# Side-chain requirements for binding a Hoeflea glutamine amidotransferase domain

The surface covered by the binder consisted of short strands and adjoining loops on a glutamine amidotransferase domain-containing protein from Hoeflea. The binder was a helical minibinder of 78 residues. All structures and binding effects described here were computed, and none was measured.

Target sequence: MRFLVIQHSDKEHAGAFRAMFARDGHQLVPCIAPREINDIDLGDVDGLWVLGGPMQVWQTEELPWLAREIEVIRHAVLDRKMPYFGICLGHQLLAHALGGKVSQANESEIGLHHVEKHGDPPLLSGVSSRFPCFQWHSAEISRLPEGAEILAASGRCGVQVMQWGTTASSVQFHAEMDAATLRDWYEIEECEETLRQEIGDEAVDRVFDDLAALEAELGSLQTSLYSNWMSRLRA

Starting binder sequence: MRERIREILRRAEAYYRENPEAFAGPPAYTAYMQFRNFLRALLEGDFEDAERNARLFFDYVERKGLDELFEEFFEAVL

The predicted pose of the binder on its target:
């Protein structure tokens, strides 16, 4: 299958999921939305992944390409009924495109944190009831779109995993994160400095060791999310 | 009014924490969060958003058969 991957910068790619798509013989077609959103042809792809970025959902007047991206997401999900997976900004853009609301959170959630799943929903089948993940967000979904259900939450964010319909899923946390992906993010100007300002010197100085120590648990989550989401495409 | 809404929010959060089995599944948790989002909108003075969250909550509770749970919830929280 061919999957369109909307990114908001070159370095904020699909991370740990890239190897899984390649292993299974799927093609990822990247779109860097600020430059390329008007070049998209949804007729040539089987599903849509929308990734993170530093933009906020409400910046549509300042960023016309973001307004266009929201239209693309809405058309893909509602009109074409395309499978969708959103990460961080892509989680929030899905909610907004479907008529929900995104607002500034009371507290940013940045670094390694835990998320708790509710029940045993199909998307999270085989995932631990409480699992670690990498967070980096200051906004959150503050009104669900009609038809959405919450599958997981954290202490700071009540909407960590959202399901809309059968094939549109999204996560607030950076499910794609691993040590290699964070090294690529560090090539973005001021990225490491910003993280240091947010979580402090000690946490930043050990973040790669912490990611390495959690590699198996993060990998298990990533494999489950990927396999569960892919299996629902065949229904 | 704002202080009363904050008190209701604190009670709602306490009830949620003290009744984990009631909110273990996605439908009950989703409805609980819709109610919290309604309270958040009220505290921010966004009454149109509050009305939308309230409508989502009541429609969802009815559709998922959660009336008995939230009747008990409201007796403890309101």

Helix 3 of the binder lay across target residues H118, S142, L144 and I150, while helix 4 and the loop before it met the target's K101, R143, E146 and E149. Each variant carried a pair of binder mutations and was compared with the working design, the best obtained up to that point. Mutations were carried forward only where stated.

## The region around target R143 and L144

The first variant combined Q34→S and D49→T. In the binder, Q34 had rested against target L144, and D49 had formed salt bridges with target K101 and R143. Carrying these mutations, the binder was predicted to interact far more weakly than the starting design. No reliable bound arrangement emerged. Threonine lacks aspartate's charge and serine has less reach than glutamine, so either could have been responsible.

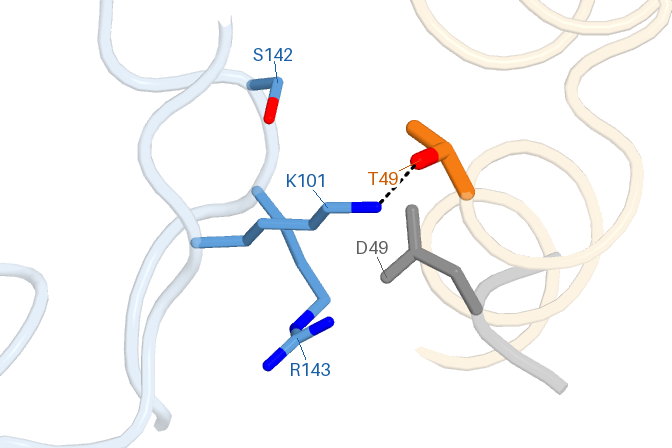
D49→T beside target K101, S142 and R143, with the old side chain in gray, the new one in orange and target residues in blue. Dashes in these pictures mark polar contacts in a single prediction; the discussion ignores those that don't recur across predictions.

Y16→L and R52→F altered a helix 1 tyrosine that grazed target H118 and a helix 4 arginine that lay against target R143, despite their like charges. For predicted binding, the pair was very harmful. F52 still met R143, but L16 made no lasting contact, and the binder lost its D49 bridge to target K101 and some nearby packing. The ring may have disturbed its neighbours, although the shorter residue at 16 could also have mattered.

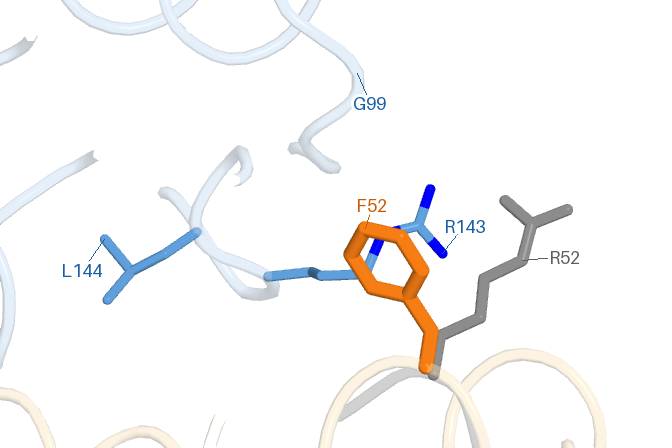
R52→F with target G99, R143 and L144.

G25→H and L56→H replaced a loop glycine that skimmed target H118 and G119 and a leucine seated against target R143 and E146. Computed affinity decreased greatly. The binder shifted, leaving H25 without a steady partner and H56 just reaching target E187, while binder K64 lost its salt bridge to target E149. The loop may have needed glycine's flexibility, or the polar ring may have fitted poorly in leucine's place.

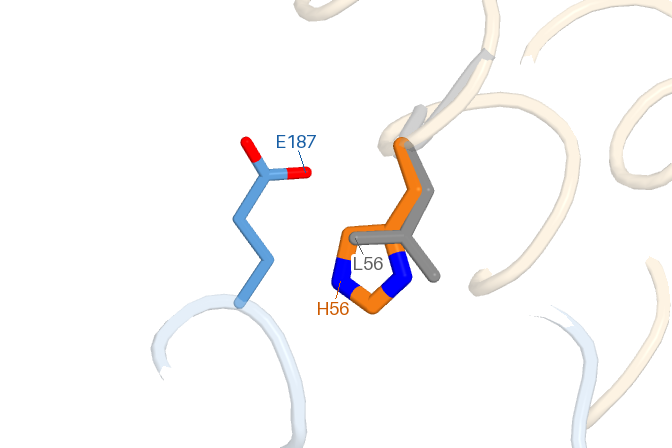
L56→H near target E187, with the old binder laid onto the new pose.

The next variant paired L9→K, at a helix 1 position with no persistent target contact, with Q34→H, facing target L144. So edited, the binder was expected to bind more strongly, and it became the working design. K9 stayed clear of the target, and H34 lay against L144 as glutamine had. These contacts did not explain the gain, which could not be assigned to either mutation.

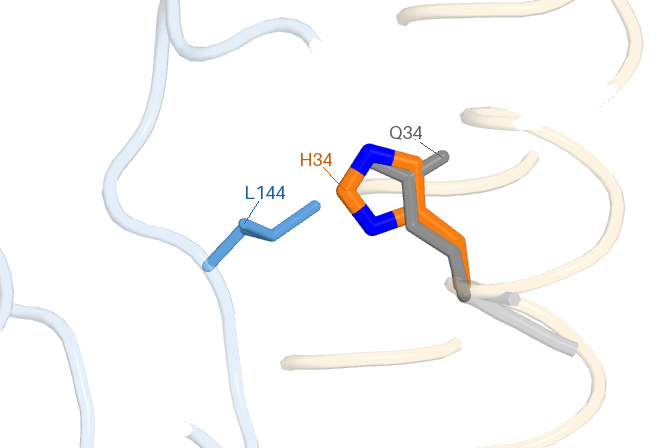
Q34→H beside target L144.

N37→D and Y60→M changed two hydrogen-bonding residues of the binder: N37 had bonded to the backbone of target S142, and Y60 to target E149. The modelled interaction was far weaker than that of the working design, and no dependable pose was found. Methionine has no hydroxyl to offer E149, and aspartate, unlike asparagine, cannot donate a side-chain hydrogen bond. Either difference might have contributed.

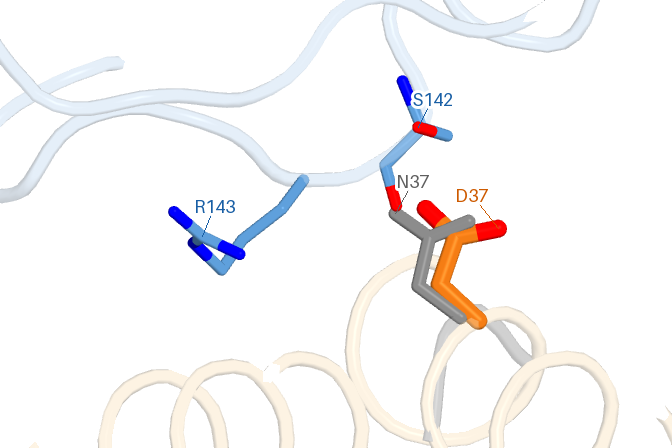
N37→D near target S142 and R143, with the variant laid onto the earlier design's pose.

## The surface from target H118 to I150, and its flanks

Y29→Q and T30→M altered adjacent residues of helix 3. Y29 had packed against target H118, I150 and A153 and hydrogen-bonded to the backbone of target G158, while T30 had bonded to the backbone of I150. The combination was highly detrimental to predicted binding. The binder could not be placed with confidence, plausibly because it had given up both a broad ring and the hydroxyls suited to those backbone groups.

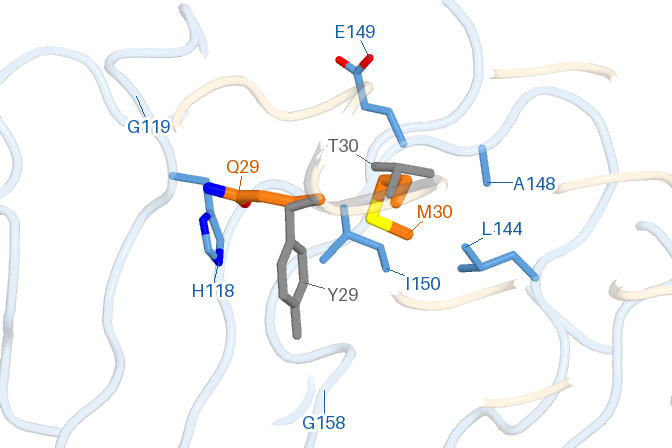
Y29→Q and T30→M among target H118, E149, I150 and G158, with the variant laid onto the earlier design's pose.

F23→L and N53→D concerned a helix 2 residue that brushed target H118 and a helix 4 residue lying against target R143. Computed affinity fell far below that of the working design. Both replacements kept those contacts, and binder Y16 settled against H118, but binder D46 lost its salt bridge to target K101. D53 made no bridge to R143 and may have unsettled the binder's nearby acidic residues, though the effect of L23 could not be separated.

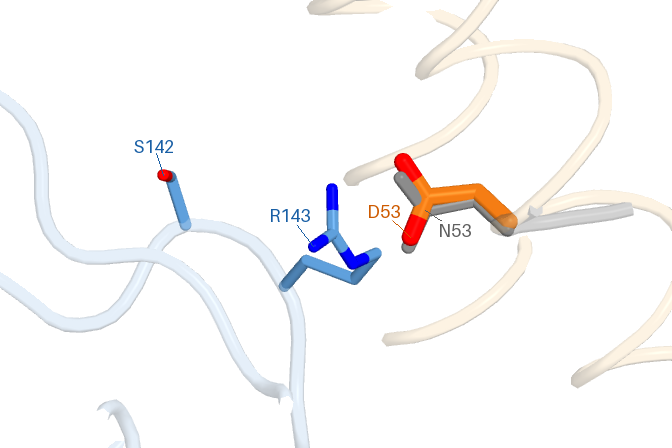
N53→D beside target S142 and R143.

Y16→W enlarged the binder residue at the fringe of target H118, and Y60→R replaced the tyrosine bonded to target E149. With both, the binder was expected to bind much less strongly. Its placement became uncertain. Arginine could in principle have paired with E149, but that was evidently insufficient; the lost tyrosine ring or the bulk of tryptophan may have been the cause.

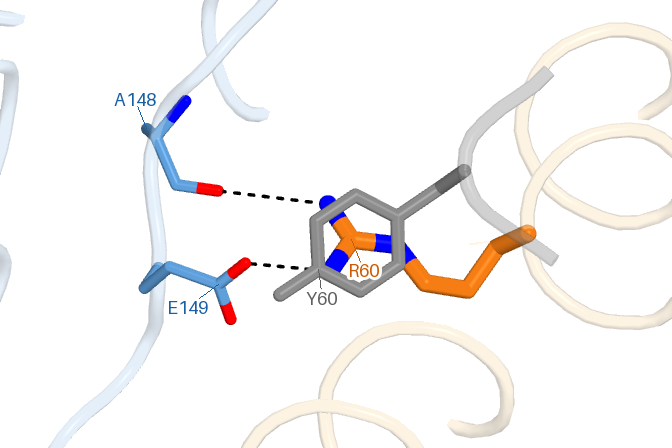
Y60→R near target A148 and E149.

Y29→G removed the side chain spanning target H118, I150, A153 and G158, while H34→F changed the ring against target L144. The resulting interaction was predicted to be far weaker, with no credible docked structure. Glycine leaves a gap and tends to destabilize helices, which made it the likelier cause, although phenylalanine was not tested separately.

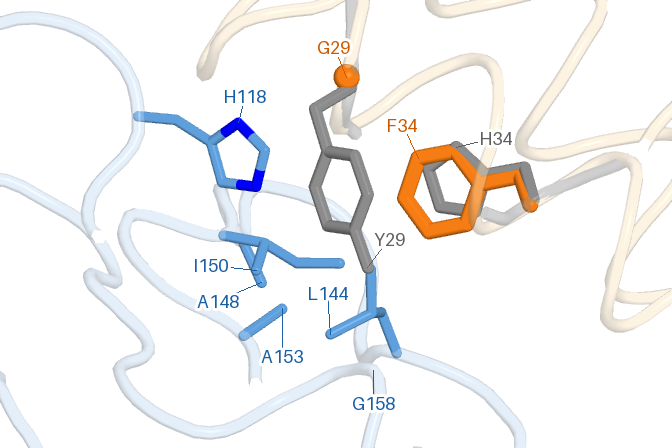
Y29→G and H34→F near target H118, L144, I150 and G158, with the variant laid onto the earlier design's pose.

F23→Y added a hydroxyl to a residue in slight contact with target H118, and Y29→L replaced the tyrosine between target H118 and G158. For modelled binding, this pair was severely harmful, and no trustworthy pose resulted. Leucine is nonpolar but lacks tyrosine's reach and hydroxyl, suggesting that hydrophobicity alone was inadequate at 29. A cost from Y23 remained possible.

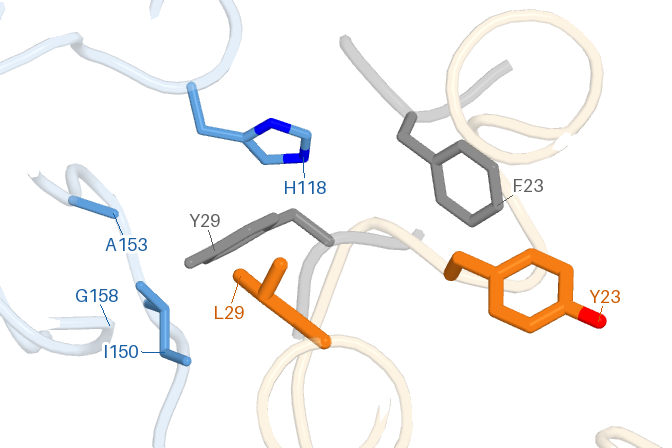
Y29→L and F23→Y with target H118, I150, A153 and G158.

## The patch at target S142 and V159

N37→F replaced the asparagine bonded to the backbone of target S142, and R52→A shortened the arginine next to target R143. Predicted affinity increased, and this variant became the working design. F37 gave up the hydrogen bond but spread across target S142, R143 and V159, while A52 still touched R143. Broader packing and relief of charge repulsion were both plausible reasons, and this comparison could not divide the credit.

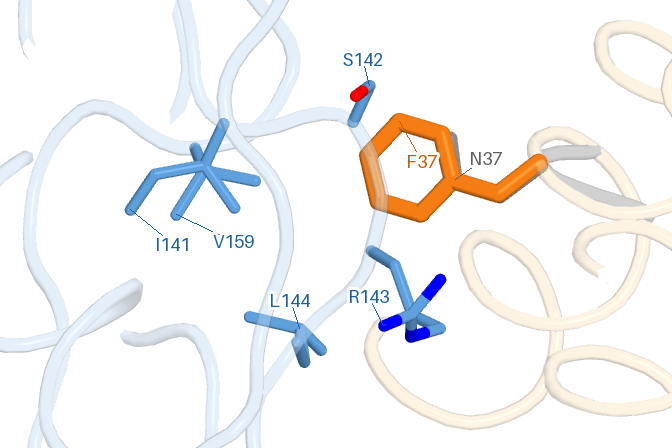
N37→F among target I141, S142, R143, L144 and V159.

T30→S and F37→L trimmed the residue bonded to the backbone of target I150 and the ring covering target S142, R143 and V159. Edited in this way, the binder was expected to bind less strongly. S30 kept its hydrogen bond, whereas L37 reached only S142. A backbone hydrogen bond that binder F23 made to target H118 in the working design also disappeared. Reduced coverage at 37 offered the most direct explanation, although threonine's methyl group might also have mattered.

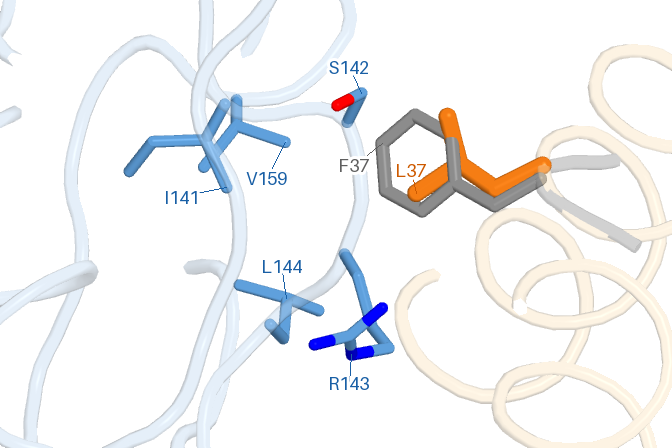
F37→L with target S142, R143 and V159.

F37→Y and L56→Y placed tyrosines at the site over target S142, R143 and V159 and at the site against target R143 and E146. The computed interaction was much weaker than that of the working design. Y37 bonded to the backbone of target I141 and kept S142 and V159, but left R143; Y56 retained leucine's partners. These modest differences did not account well for so large a loss, although crowding was possible.

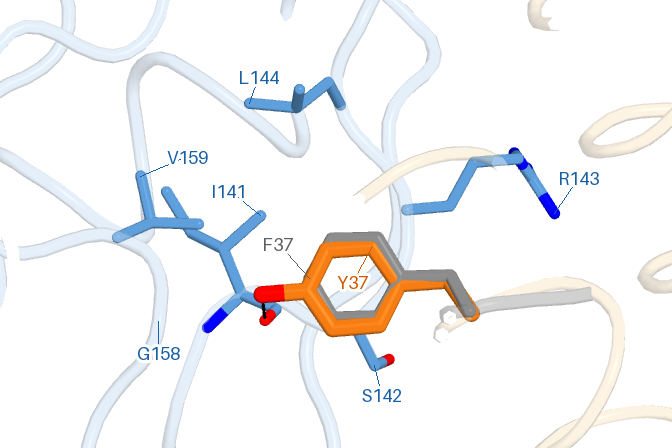
F37→Y among target I141, S142, R143 and V159.

## The rim and the helix 3 face

A24→E changed a helix 2 residue joined backbone to backbone with target G119, and K64→R changed the lysine paired with target E149. For predicted binding, the mutations were essentially inconsequential. E24 kept the G119 bond and added a backbone hydrogen bond to target H118, while R64 preserved the salt bridge. The tolerance probably reflected a main-chain contact at 24 and a conserved charge at 64.

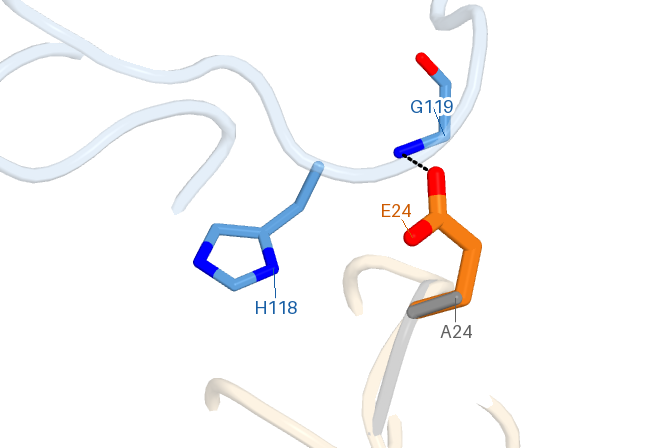
A24→E beside target H118 and G119.

H34→Q restored the original residue against target L144, and A52→E introduced an acid beside target R143. Modelled affinity roughly matched that of the working design. Both residues packed against the same partners as before, E52 formed no salt bridge, and binder T30 regained contact with target E149. Unless the effects cancelled, histidine was not essential at 34, and a negative charge at 52 added little.

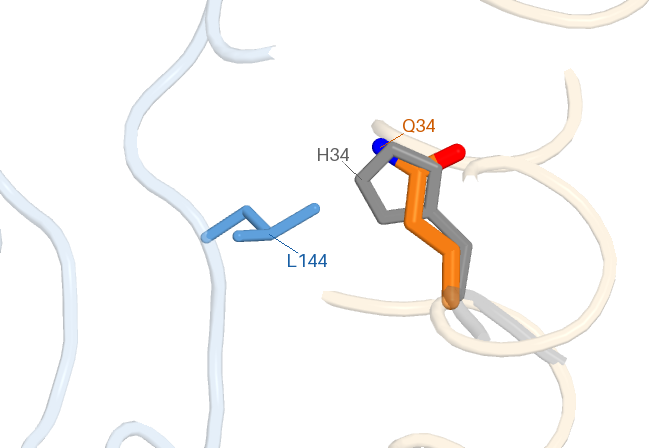
H34→Q beside target L144.

P26→Y replaced a proline resting on target H118, E149 and L151. It was accompanied by R40→K, at an arginine bonded to the backbone of target Q104 and paired with target E140. The binder was expected to bind about as strongly. Y26 kept proline's partners and also reached target P121, whereas K40 lost arginine's bonds and only grazed target S103 and S142. Binder Y60 gained packing on E149 as binder P27 lost it. Gains and losses may have balanced, or neither site may have been decisive.

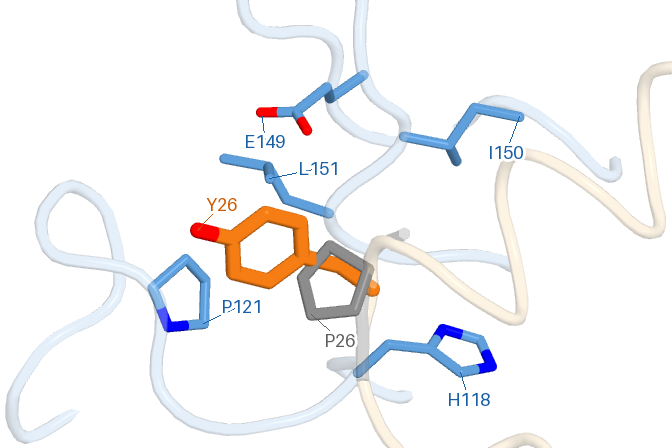
P26→Y with target H118, P121, E149 and L151.

Y29→R exchanged the ring on target H118, I150 and A153 for a charged chain, and N53→G removed a side chain touching target R143. Carrying both, the binder formed a far weaker predicted interaction, and no convincing complex was obtained. Arginine probably suited the partly nonpolar site poorly, while glycine may have loosened helix 4.

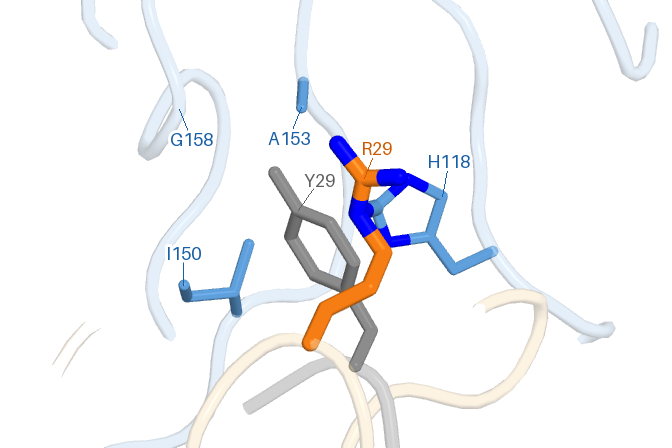
Y29→R near target H118, I150, A153 and G158.

Y29→Q again replaced the tyrosine bonded to target G158, this time with D49→E, which lengthened the acid bridging target K101 and R143. The pair was harmful to computed binding, though a pose was retained. Q29 touched only target H118, and E49 bridged to R143 but not K101. Binder F23 and P27 also lost their contacts with target H118 and E149, respectively. Both replacements kept only part of the original interactions, so both may have contributed.

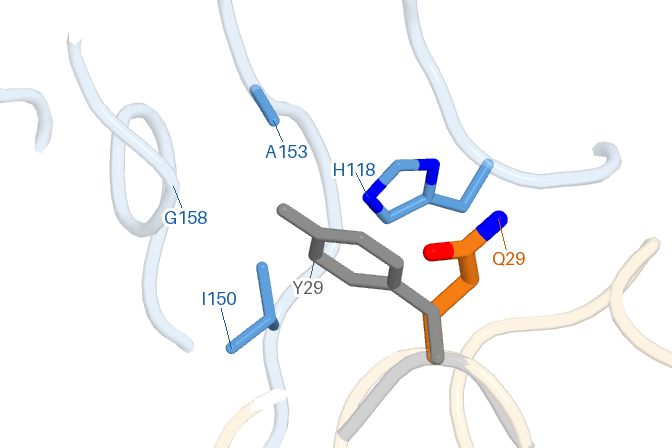
Y29→Q with target H118, I150, A153 and G158.

## What the target asks of a binder

The best design carried L9→K, Q34→H, N37→F and R52→A. It was predicted to bind far better than the starting design, with a confidently modelled interface.

Final binder sequence: MRERIREIKRRAEAYYRENPEAFAGPPAYTAYMHFRFFLRALLEGDFEDAEANARLFFDYVERKGLDELFEEFFEAVL

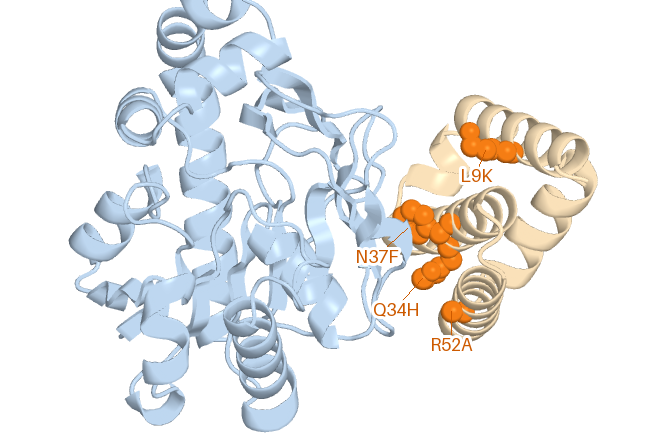
The final complex, with the target in pale blue, the binder in pale orange and side chains that differ from the start as orange spheres.

The predictions favored an interface carried by aromatic residues on helix 3. Tyrosine at binder position 29 covered target H118, I150 and A153 while bonding to G158, and every variant lacking it fared worse. Phenylalanine at 37 spanned target S142, R143 and V159. Between them, a small hydroxyl-bearing residue at binder position 30 suited the backbone of target I150, and binder M33 added packing.

Around these, the predictions favored binder aspartates at 46 and 49 facing the target's basic K101 and R143, with asparagine at 53 and leucine at 56 against R143. Alanine or glutamate at 52 appeared acceptable. Target E149 was well served by tyrosine at binder position 60 and a positive charge at 64. Binder positions 24, 26 and 40 tolerated the changes tried, and 34 accepted glutamine or histidine.

The predictions argued against replacing binder Y29 or Y60, disturbing the bridges to target K101, placing glycine in the contact helices, or crowding target R143 with rings from helix 4. Because mutations were always paired, these preferences remained inferences about individual positions.